Designing an antibody Fv against a tyrosine-tRNA ligase domain

The target is the tyrosine-tRNA ligase SYY-like C-terminal domain-containing protein from an Acidimicrobiales bacterium: MELSRRRSFSADALDADDSLVDVLAQTGLCSSRGDARRTLAGGGIRINGERVPDGMTALPSGSAVDGRFVLLQKGKRQRHLLIID

The starting Fv, with heavy and light chains each numbered sequentially: VH: QVQLQESGPGLVKPSETLSLTCTVSGGSIILPNYYWGWIRQPPGKGLEWIGSIDYRGSAYYNPSLKSRVTISVDTSKNQFSLKMNSMTAADTAVYYCARGWTSDGDDDEPSAPSGFYYWGQGTLVTVSS VL: QSALTQPPSVSGAPGQRVAISCTGSSANINADNSVHWYQQLPRTAPKLLIYGSSLRVSGVPDRFSGSQSGTSASLVITGLQPEDEADYFCQSRDTSGAYVVFGTGTKVTVL

Predicted complex (target, then binder):
């Protein structure tokens, strides 16, 4: 199992349109915003182990564990721990 | 935008078979991580899951209904269907079709859906003489 | 098999906080599965509100929040508004992965 990189992300950007698409590209979990959109549409992204239903492009408020941590997953092996400031 | 629409008779006689179809538009039924489900709600009461099916025909059913329910998929028509035998007055309900997702992420292991995001508007089925 | 247990009703004045509990057996709610929440306005289909126990669907106001601990989950509505008056259902999938289980439903009344 590969442990991916950590990144800080502002709490102010939660729920913003395309914030999940943006963070998937910025973290490198997806190679581009286009890759992020296609991966989301195919059901390939999880937040805290839960698969994101398609049509959702915002990183939801309330996703942070202990108010700070969001685990993003692409497929079975790629992970990124996001830190919310 | 994906839309689901139920169609079928609103009135069924006791002991007869209910047949409903859900037509999917704005998206394909051929999706490996999604399940196509039927849920019902008797008037004034709660939600009861009936069953679900994936595009390849793998189905899961509520054990209390399994003996009289068949769910099927027709990928060429972008539709899935419900048949429920031996209808009684207790089966009077609004019937919803819905698209469910799986939390397992496992393409090779079918399961019931984790939850449901896209729902049809529902169709009332009354069982009466 | 067994439904998830919810209180039949809760009420609050506008601006107040209400909480809806959702309790199940360890087979129906545990650390390995998630609880989802649906809002159902009169004569409409249920609408997914919270998924993955705490993840808010896009467009849902931030006054709605969800949590899970042990064999229980909770939906909290702060700053209660008249439009929040609806039925609310929790839902899980059992540990075997074979059965979808809905809660008994809670009517929220805004006084």
């Amino acid at each position: 199992m590969e442990l991916s990189r950590r990144r800080s992300f502002s709490a102010d950007a939660l729920d913003a349109d395309d914030s999940l698409v943006d963070v998937l590209a910025q973290t490198g979990l997806c190679s581009s915003r286009g890759d992020a959109r296609r991966t989301l549409a195919g059901g390939g992204i999880r937040i805290n182990g839960e698969r994101v239903p398609d049509g959702m492009t915002a990183l939801p408020s309330g996703s942070a564990v202990d108010g700070r941590f969001v685990l993003l997953q692409k497929g079975k092996r790629q992970r990124h721990l996001l830190i919310i400031d | 935008q994906v839309q689901l629409q139920e169609s079928g008779p609103g009135l069924v006689k006791p002991s007869e078979t209910l047949s409903l179809t859900c037509t999917v538009s704005g998206g394909s039924i051929i999706l490996p991580n999604y399940y196509w489900g039927w849920i019902r709600q008797p008037p004034g009461k709660g939600l009861e899951w009936i069953g679900s099916i994936d595009y390849r025909g793998s189905a899961y059913y509520n054990p209390s209904l399994k003996s009289r329910v068949t769910i099927s998929v027709d990928t060429s028509k972008n539709q899935f269907s419900l048949k429920m035998n031996s209808m009684t007055a207790a089966d009077t309900a609004v019937y919803y079709c819905a698209r469910g997702w799986t939390s397992d992420g496992d393409d090779d292991e079918p399961s019931a859906p984790s939850g449901f995001y896209y729902w049809g508007q529902g169709t009332l089925v009354t069982v009466s003489s | 098999q067994s439904a998830l247990t919810q209180p039949p009703s809760v009420s609050g004045a506008p601006g107040q906080r209400v909480a809806i509990s959702c309790t199940g057996s360890s087979a129906n709610i545990n650390a390995d599965n998630s609880v989802h929440w649906y809002q159902q306005l009169p004569r409409t289909a249920p609408k997914l509100l919270i998924y993955g126990s705490s993840l808010r669907v896009s467009g849902v106001p931030d006054r709605f929040s969800g949590s899970q601990s042990g064999t229980s989950a909770s939906l909290v509505i702060t700053g209660l508004q008249p439009e929040d008056e609806a039925d609310y259902f929790c839902q899980s999938r059992d540990t075997s992965g074979a059965y979808v289980v809905f809660g008994t439903g809670t009517k929220v009344t805004v006084l």

All structures and outcomes here are computed predictions, untested by experiment.

What happens if the starting design takes heavy R99I and light V57D?

Prediction: The pair is harmful. Heavy Arg99, in CDR-H3, forms a salt bridge with target Asp54, and light Val57, in CDR-L2, rests against target Met56. Isoleucine cannot pair with a charge, and aspartate suits a greasy neighbour poorly. Either could matter, but the variant has no reliable pose to inspect.

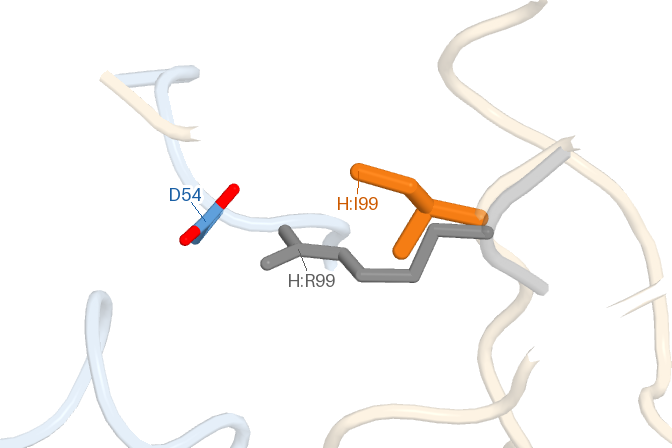
Heavy R99I near target Asp54, with the variant laid onto the earlier pose, the old side chain gray, the new one orange and the target blue. In every panel, a dashed line is a polar contact in that particular model; some don't hold up in repeat predictions, and the text doesn't count them.

What if heavy R99I comes with heavy Y117K instead?

Prediction: This too is harmful, and the pose is again uncertain. Besides the salt bridge, it removes a CDR-H3 ring that lies against target Pro53 and Met56. R99I is common to both setbacks, which casts suspicion on it without isolating it. The starting design remains the current lead.

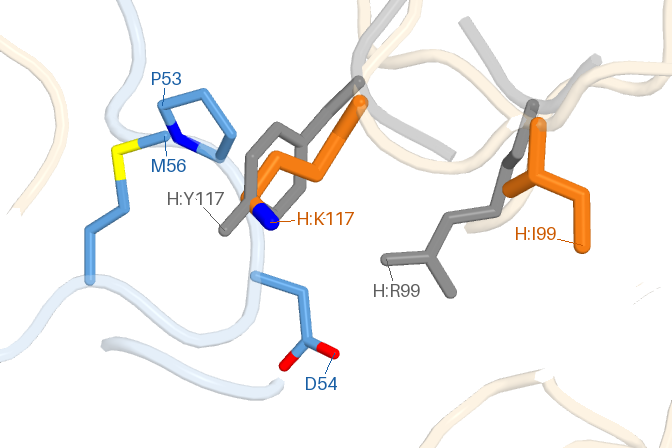
Heavy Y117K and R99I with target Pro53, Asp54 and Met56.

How does the design respond to heavy P32K and T102G?

Prediction: The replacements are helpful and are carried into the current lead. In CDR-H1, heavy Pro32 has no lasting contact, while lysine just grazes target Gly42. In CDR-H3, the backbone hydrogen bond to target Arg51 passes from heavy Thr102 to Ser103, and the one to target Arg46 from heavy Asp104 to Gly105. Added flexibility may let the loops settle better, though neither replacement can be credited alone.

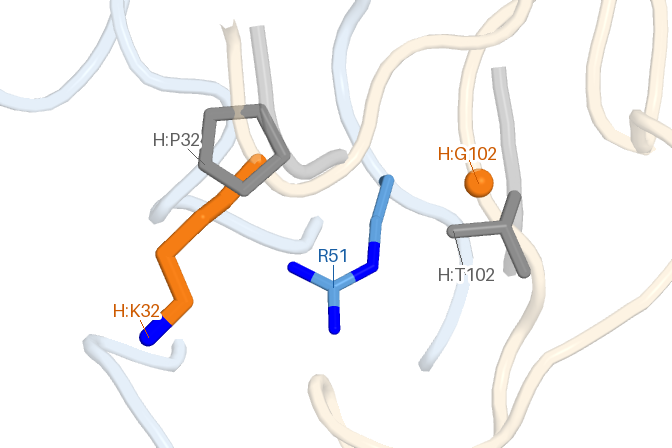
Heavy T102G and P32K with target Arg51.

What about heavy N33S with Y34L, both in CDR-H1?

Prediction: Together they are harmless but bring no gain, so they are not kept. Heavy Asn33 hydrogen-bonds to the backbone of target Gly42, and heavy Tyr34 to that of target Ala41, Gly43 and Asp54. Serine merely leans on Gly42, and leucine hardly reaches Asp54. Heavy Gly105 and Asp107 also lose their links to the target's arginines. The contacts do not explain why so much loss is tolerated.

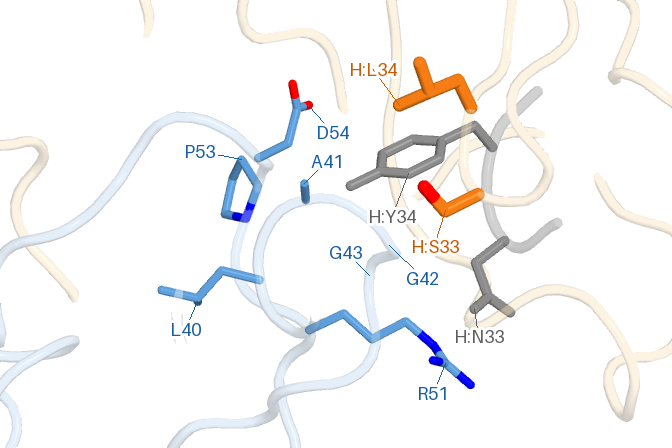
Heavy Y34L and N33S with target Leu40 to Gly43, Arg51, Pro53 and Asp54.

Suppose the next step is heavy W101E with light V57A?

Prediction: It is very harmful, and no dependable pose emerges. Heavy Trp101, in CDR-H3, hydrogen-bonds to target Glu50 and covers Arg51 and Pro53. Glutamate would give up that broad surface and put one acid beside another, while alanine would offer target Met56 less than valine does. Their shares of the damage cannot be separated.

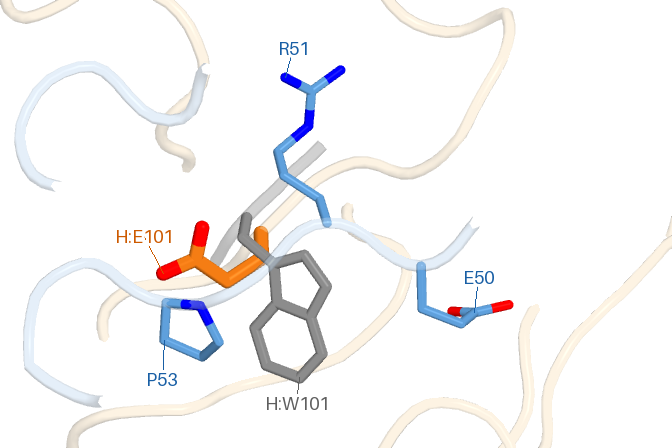
Heavy W101E with target Glu50, Arg51 and Pro53.

Where do heavy D107N and light Y51H take the design?

Prediction: They prove very harmful, leaving the binding mode unresolved. In the current lead, heavy Asp107 in CDR-H3 forms salt bridges with target Arg46 and Arg51, which neutral asparagine cannot do. Light Tyr51, a framework residue, lies across target Glu50, Pro53 and Met56, and the smaller, more polar histidine would probably cover them less well.

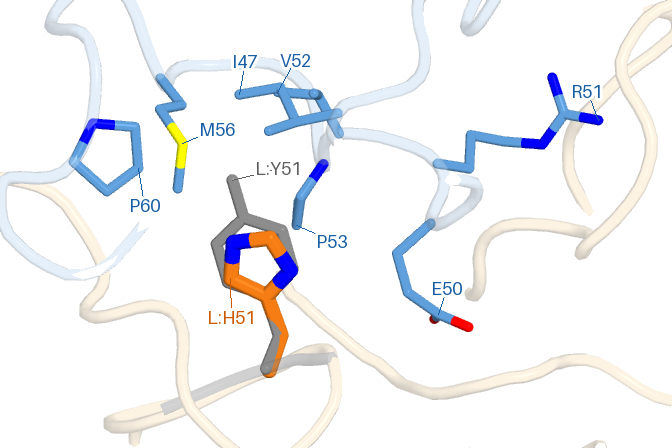
Light Y51H with nearby target residues, including Glu50, Pro53 and Met56.

What does heavy N33D do alone?

Prediction: The replacement is harmful. Aspartate gains a salt bridge with target Arg51, but the hydrogen bond to the target Gly42 backbone goes, as does heavy Gly105's bond to target Arg46. Since serine was tolerated without those bonds, their loss is an incomplete explanation. Negative charge may be unwelcome beside the backbone carbonyls here.

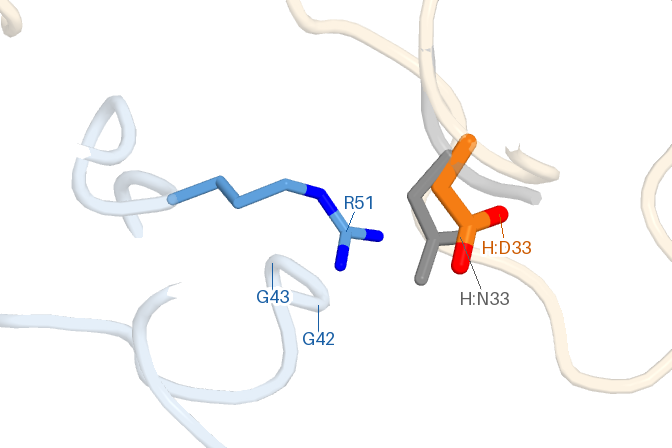
Heavy N33D with target Gly42, Gly43 and Arg51.

Does light A31R, in CDR-L1, make a difference?

Prediction: It is harmless, and the current lead stands. Neither alanine nor arginine holds a contact with the target, which probably explains the indifference. Elsewhere, heavy Asp106 meets target Lys76, and heavy Tyr34 eases away from target Gly42 and Gly43.

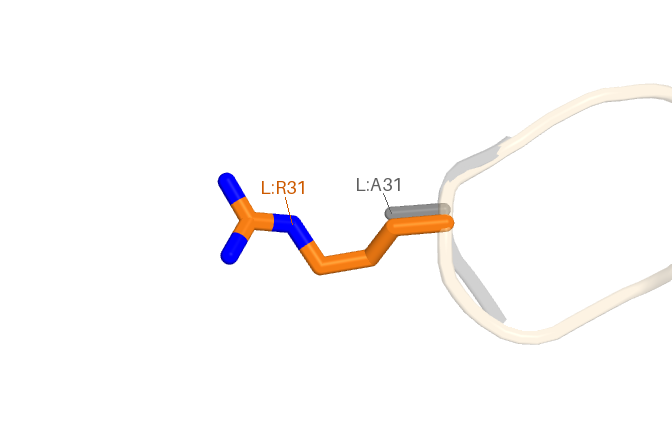
Light A31R, with no target residue near enough to draw.

And light R56Q, in CDR-L2?

Prediction: This step is harmless, with no advantage to carry forward. Arginine touches and hydrogen-bonds to target Ser61. Glutamine stays against that serine and bonds backbone to backbone, so the positive charge appears dispensable. Heavy Gly105 loses its bond to target Arg46 without evident cost.

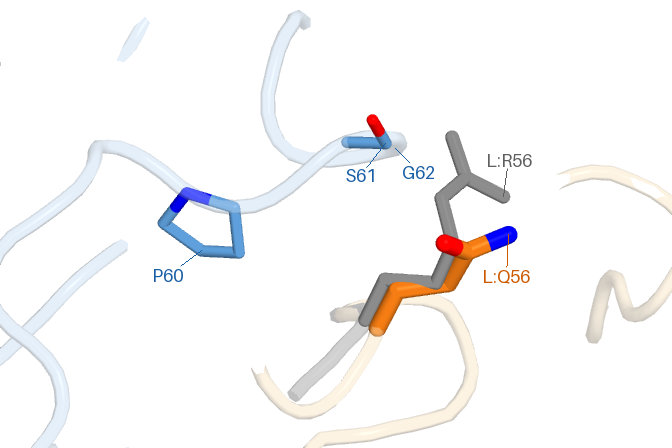
Light R56Q with target Pro60, Ser61 and Gly62.

What follows from heavy D54S, in CDR-H2?

Prediction: The replacement is very helpful and joins the current lead. Neither residue has a stable contact with the target, so the effect seems indirect. Heavy Asp108 gains a salt bridge with target Arg46, heavy Ser103 now bonds to target Arg51 through its side chain instead of its backbone, and heavy Tyr34 lifts off target Gly42 and Gly43. Removing a negative charge may let the acidic CDR-H3 sit more comfortably.

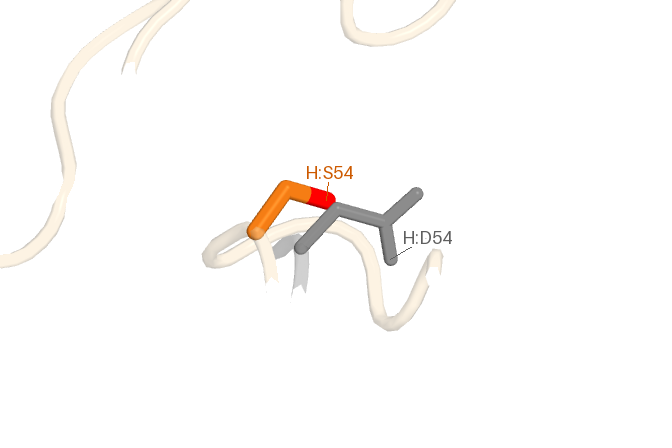
Heavy D54S, with no target residue within drawing range.

How does heavy Y117K fare alongside light S34R?

Prediction: The combination is harmful. Heavy Tyr117 now lies on target Asp54 and Met56, whereas lysine touches Pro53 and Met56 without forming a salt bridge. In CDR-L1, light Ser34 hydrogen-bonds to target Glu50, but arginine only brushes Glu50 and Asn48. Opposite charges seem to offer little unless the geometry lets them pair.

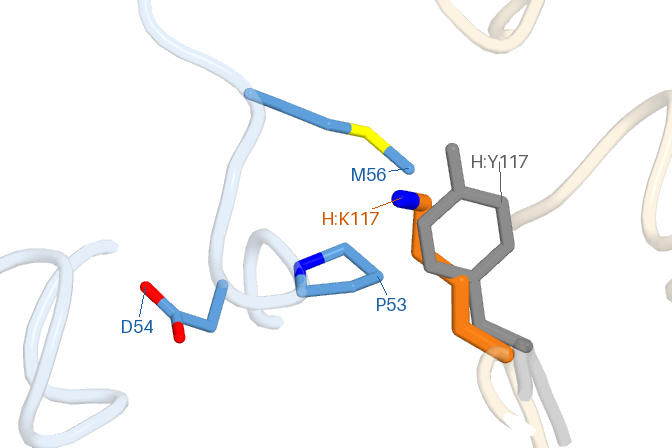
Heavy Y117K with target Pro53, Asp54 and Met56.

What of heavy L31G with K32P, which restores the original proline?

Prediction: The pair is harmless and is not adopted. Heavy Leu31 scarcely touches target Ala41, so glycine gives up little. Proline settles against target Gly42, which lysine only skims, and heavy Asn33 gains contact with target Gly43. Lysine is apparently not essential, at least beside this glycine.

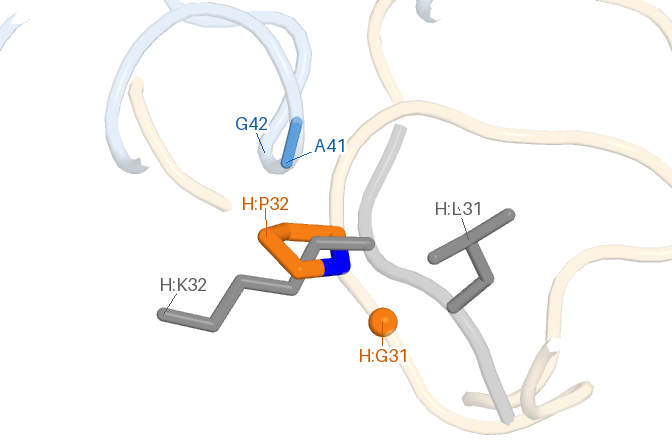
Heavy K32P and L31G with target Ala41 and Gly42.

What if heavy K32L is made by itself?

Prediction: Here the result is harmful. Leucine loses the faint touch on target Gly42, which seems too little to explain the outcome. An exposed hydrophobic side chain may suit this loop less well than lysine or compact proline.

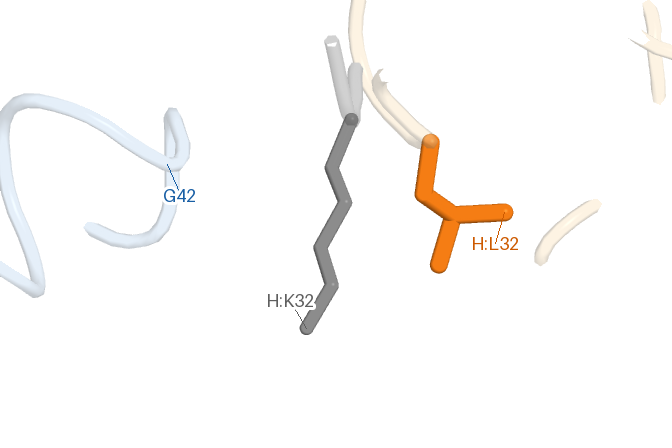
Heavy K32L with target Gly42.

How does the interface take heavy D107W?

Prediction: The replacement is harmful. Tryptophan hydrogen-bonds to the target Gly42 backbone and spreads over Gly43, Gly44, Arg51 and Gly75. However, aspartate's salt bridge with target Arg51 is gone, along with heavy Ser103's bond to that arginine, although heavy Asp108 picks up a bridge to it. Wider contact apparently cannot replace a well-placed charge.

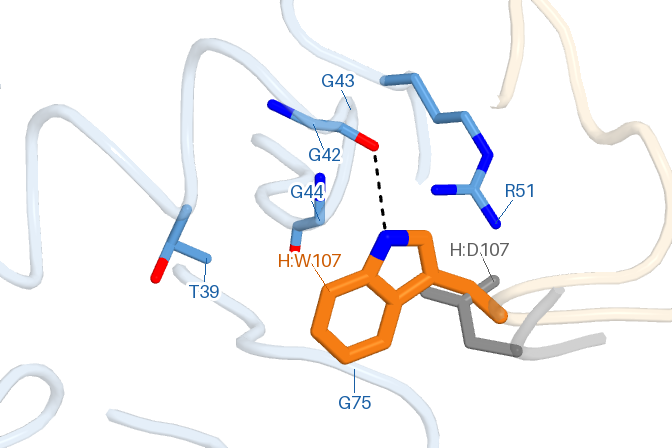
Heavy D107W with target Thr39, Gly42 to Gly44, Arg51 and Gly75.

What comes of heavy D107S with light S34Y?

Prediction: This step is very harmful. Heavy Ser107 has no lasting hold on the target, and light Tyr34 lies against target Glu50 without serine's hydrogen bond. Heavy Ser103 and Asp108 also release target Arg51 and Arg46, and new backbone bonds from heavy Gly102 and Asp104 to Arg51 do not seem to compensate. Both replacements remove polar contacts, so either may contribute.

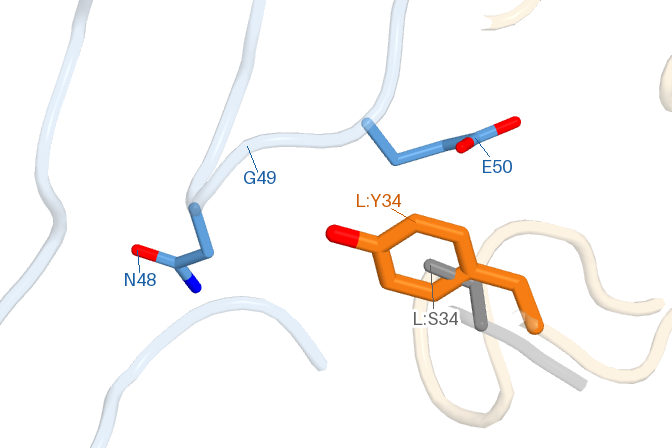
Light S34Y with target Asn48, Gly49 and Glu50.

What is the effect of heavy N33E with heavy S114I?

Prediction: The two are very harmful together. Glutamate loses the bond to target Gly42 and only skims it and Arg51. In CDR-H3, isoleucine abandons serine's hydrogen bond to target Glu50. Heavy Tyr34, Trp101 and Ser103 lose hydrogen bonds too, even as heavy Asp104 bridges to target Arg46 and Arg51. The result fits a dislike of acids at heavy position 33, though S114I could be responsible.

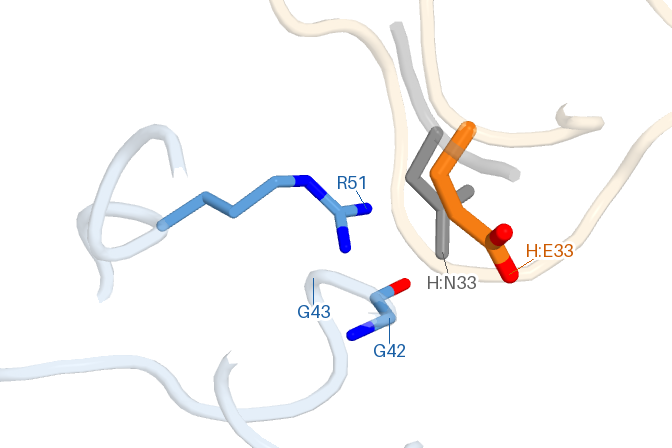
Heavy N33E with target Gly42, Gly43 and Arg51.

The best design overall carries heavy P32K, D54S and T102G. It is predicted to be far better than the start, with moderate confidence in its interface: VH: QVQLQESGPGLVKPSETLSLTCTVSGGSIILKNYYWGWIRQPPGKGLEWIGSISYRGSAYYNPSLKSRVTISVDTSKNQFSLKMNSMTAADTAVYYCARGWGSDGDDDEPSAPSGFYYWGQGTLVTVSS VL: QSALTQPPSVSGAPGQRVAISCTGSSANINADNSVHWYQQLPRTAPKLLIYGSSLRVSGVPDRFSGSQSGTSASLVITGLQPEDEADYFCQSRDTSGAYVVFGTGTKVTVL

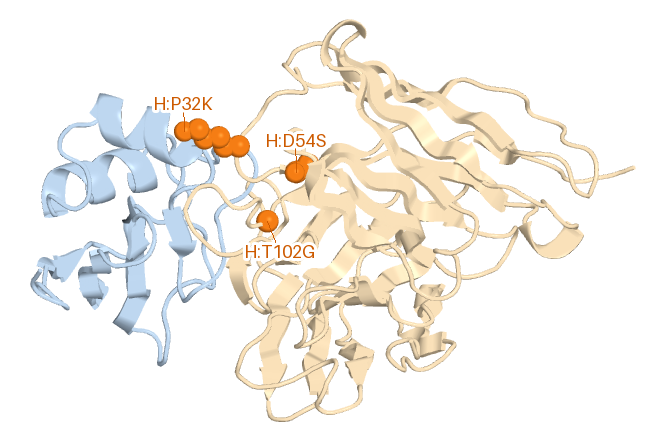
The final complex, with the target pale blue, the binder pale orange and the side chains changed from the start as orange spheres.

What, then, does this target want? The predictions favor acids at heavy 107 and 108 facing target Arg51 and Arg46, and arginine at heavy 99 facing target Asp54. They favor aromatics at heavy 101, heavy 117 and light 51 over the patch around target Pro53 and Met56, with light Val57 alongside. Target Glu50 takes hydrogen bonds from heavy Trp101 and from small serines at heavy 114 and light 34. Most of these preferences rest on paired replacements and are tentative. Light Ser54, Leu55 and Arg56 hold the stretch from target Pro60 to Ser63, where only position 56 is probed and accepts glutamine.

The predictions also favor serine over aspartate at heavy 54, away from the target, and a neutral polar residue at heavy 33. They argue against acids at heavy 33, leucine at heavy 32, removing the charge at heavy 107, and bulky side chains in place of the serines that meet target Glu50.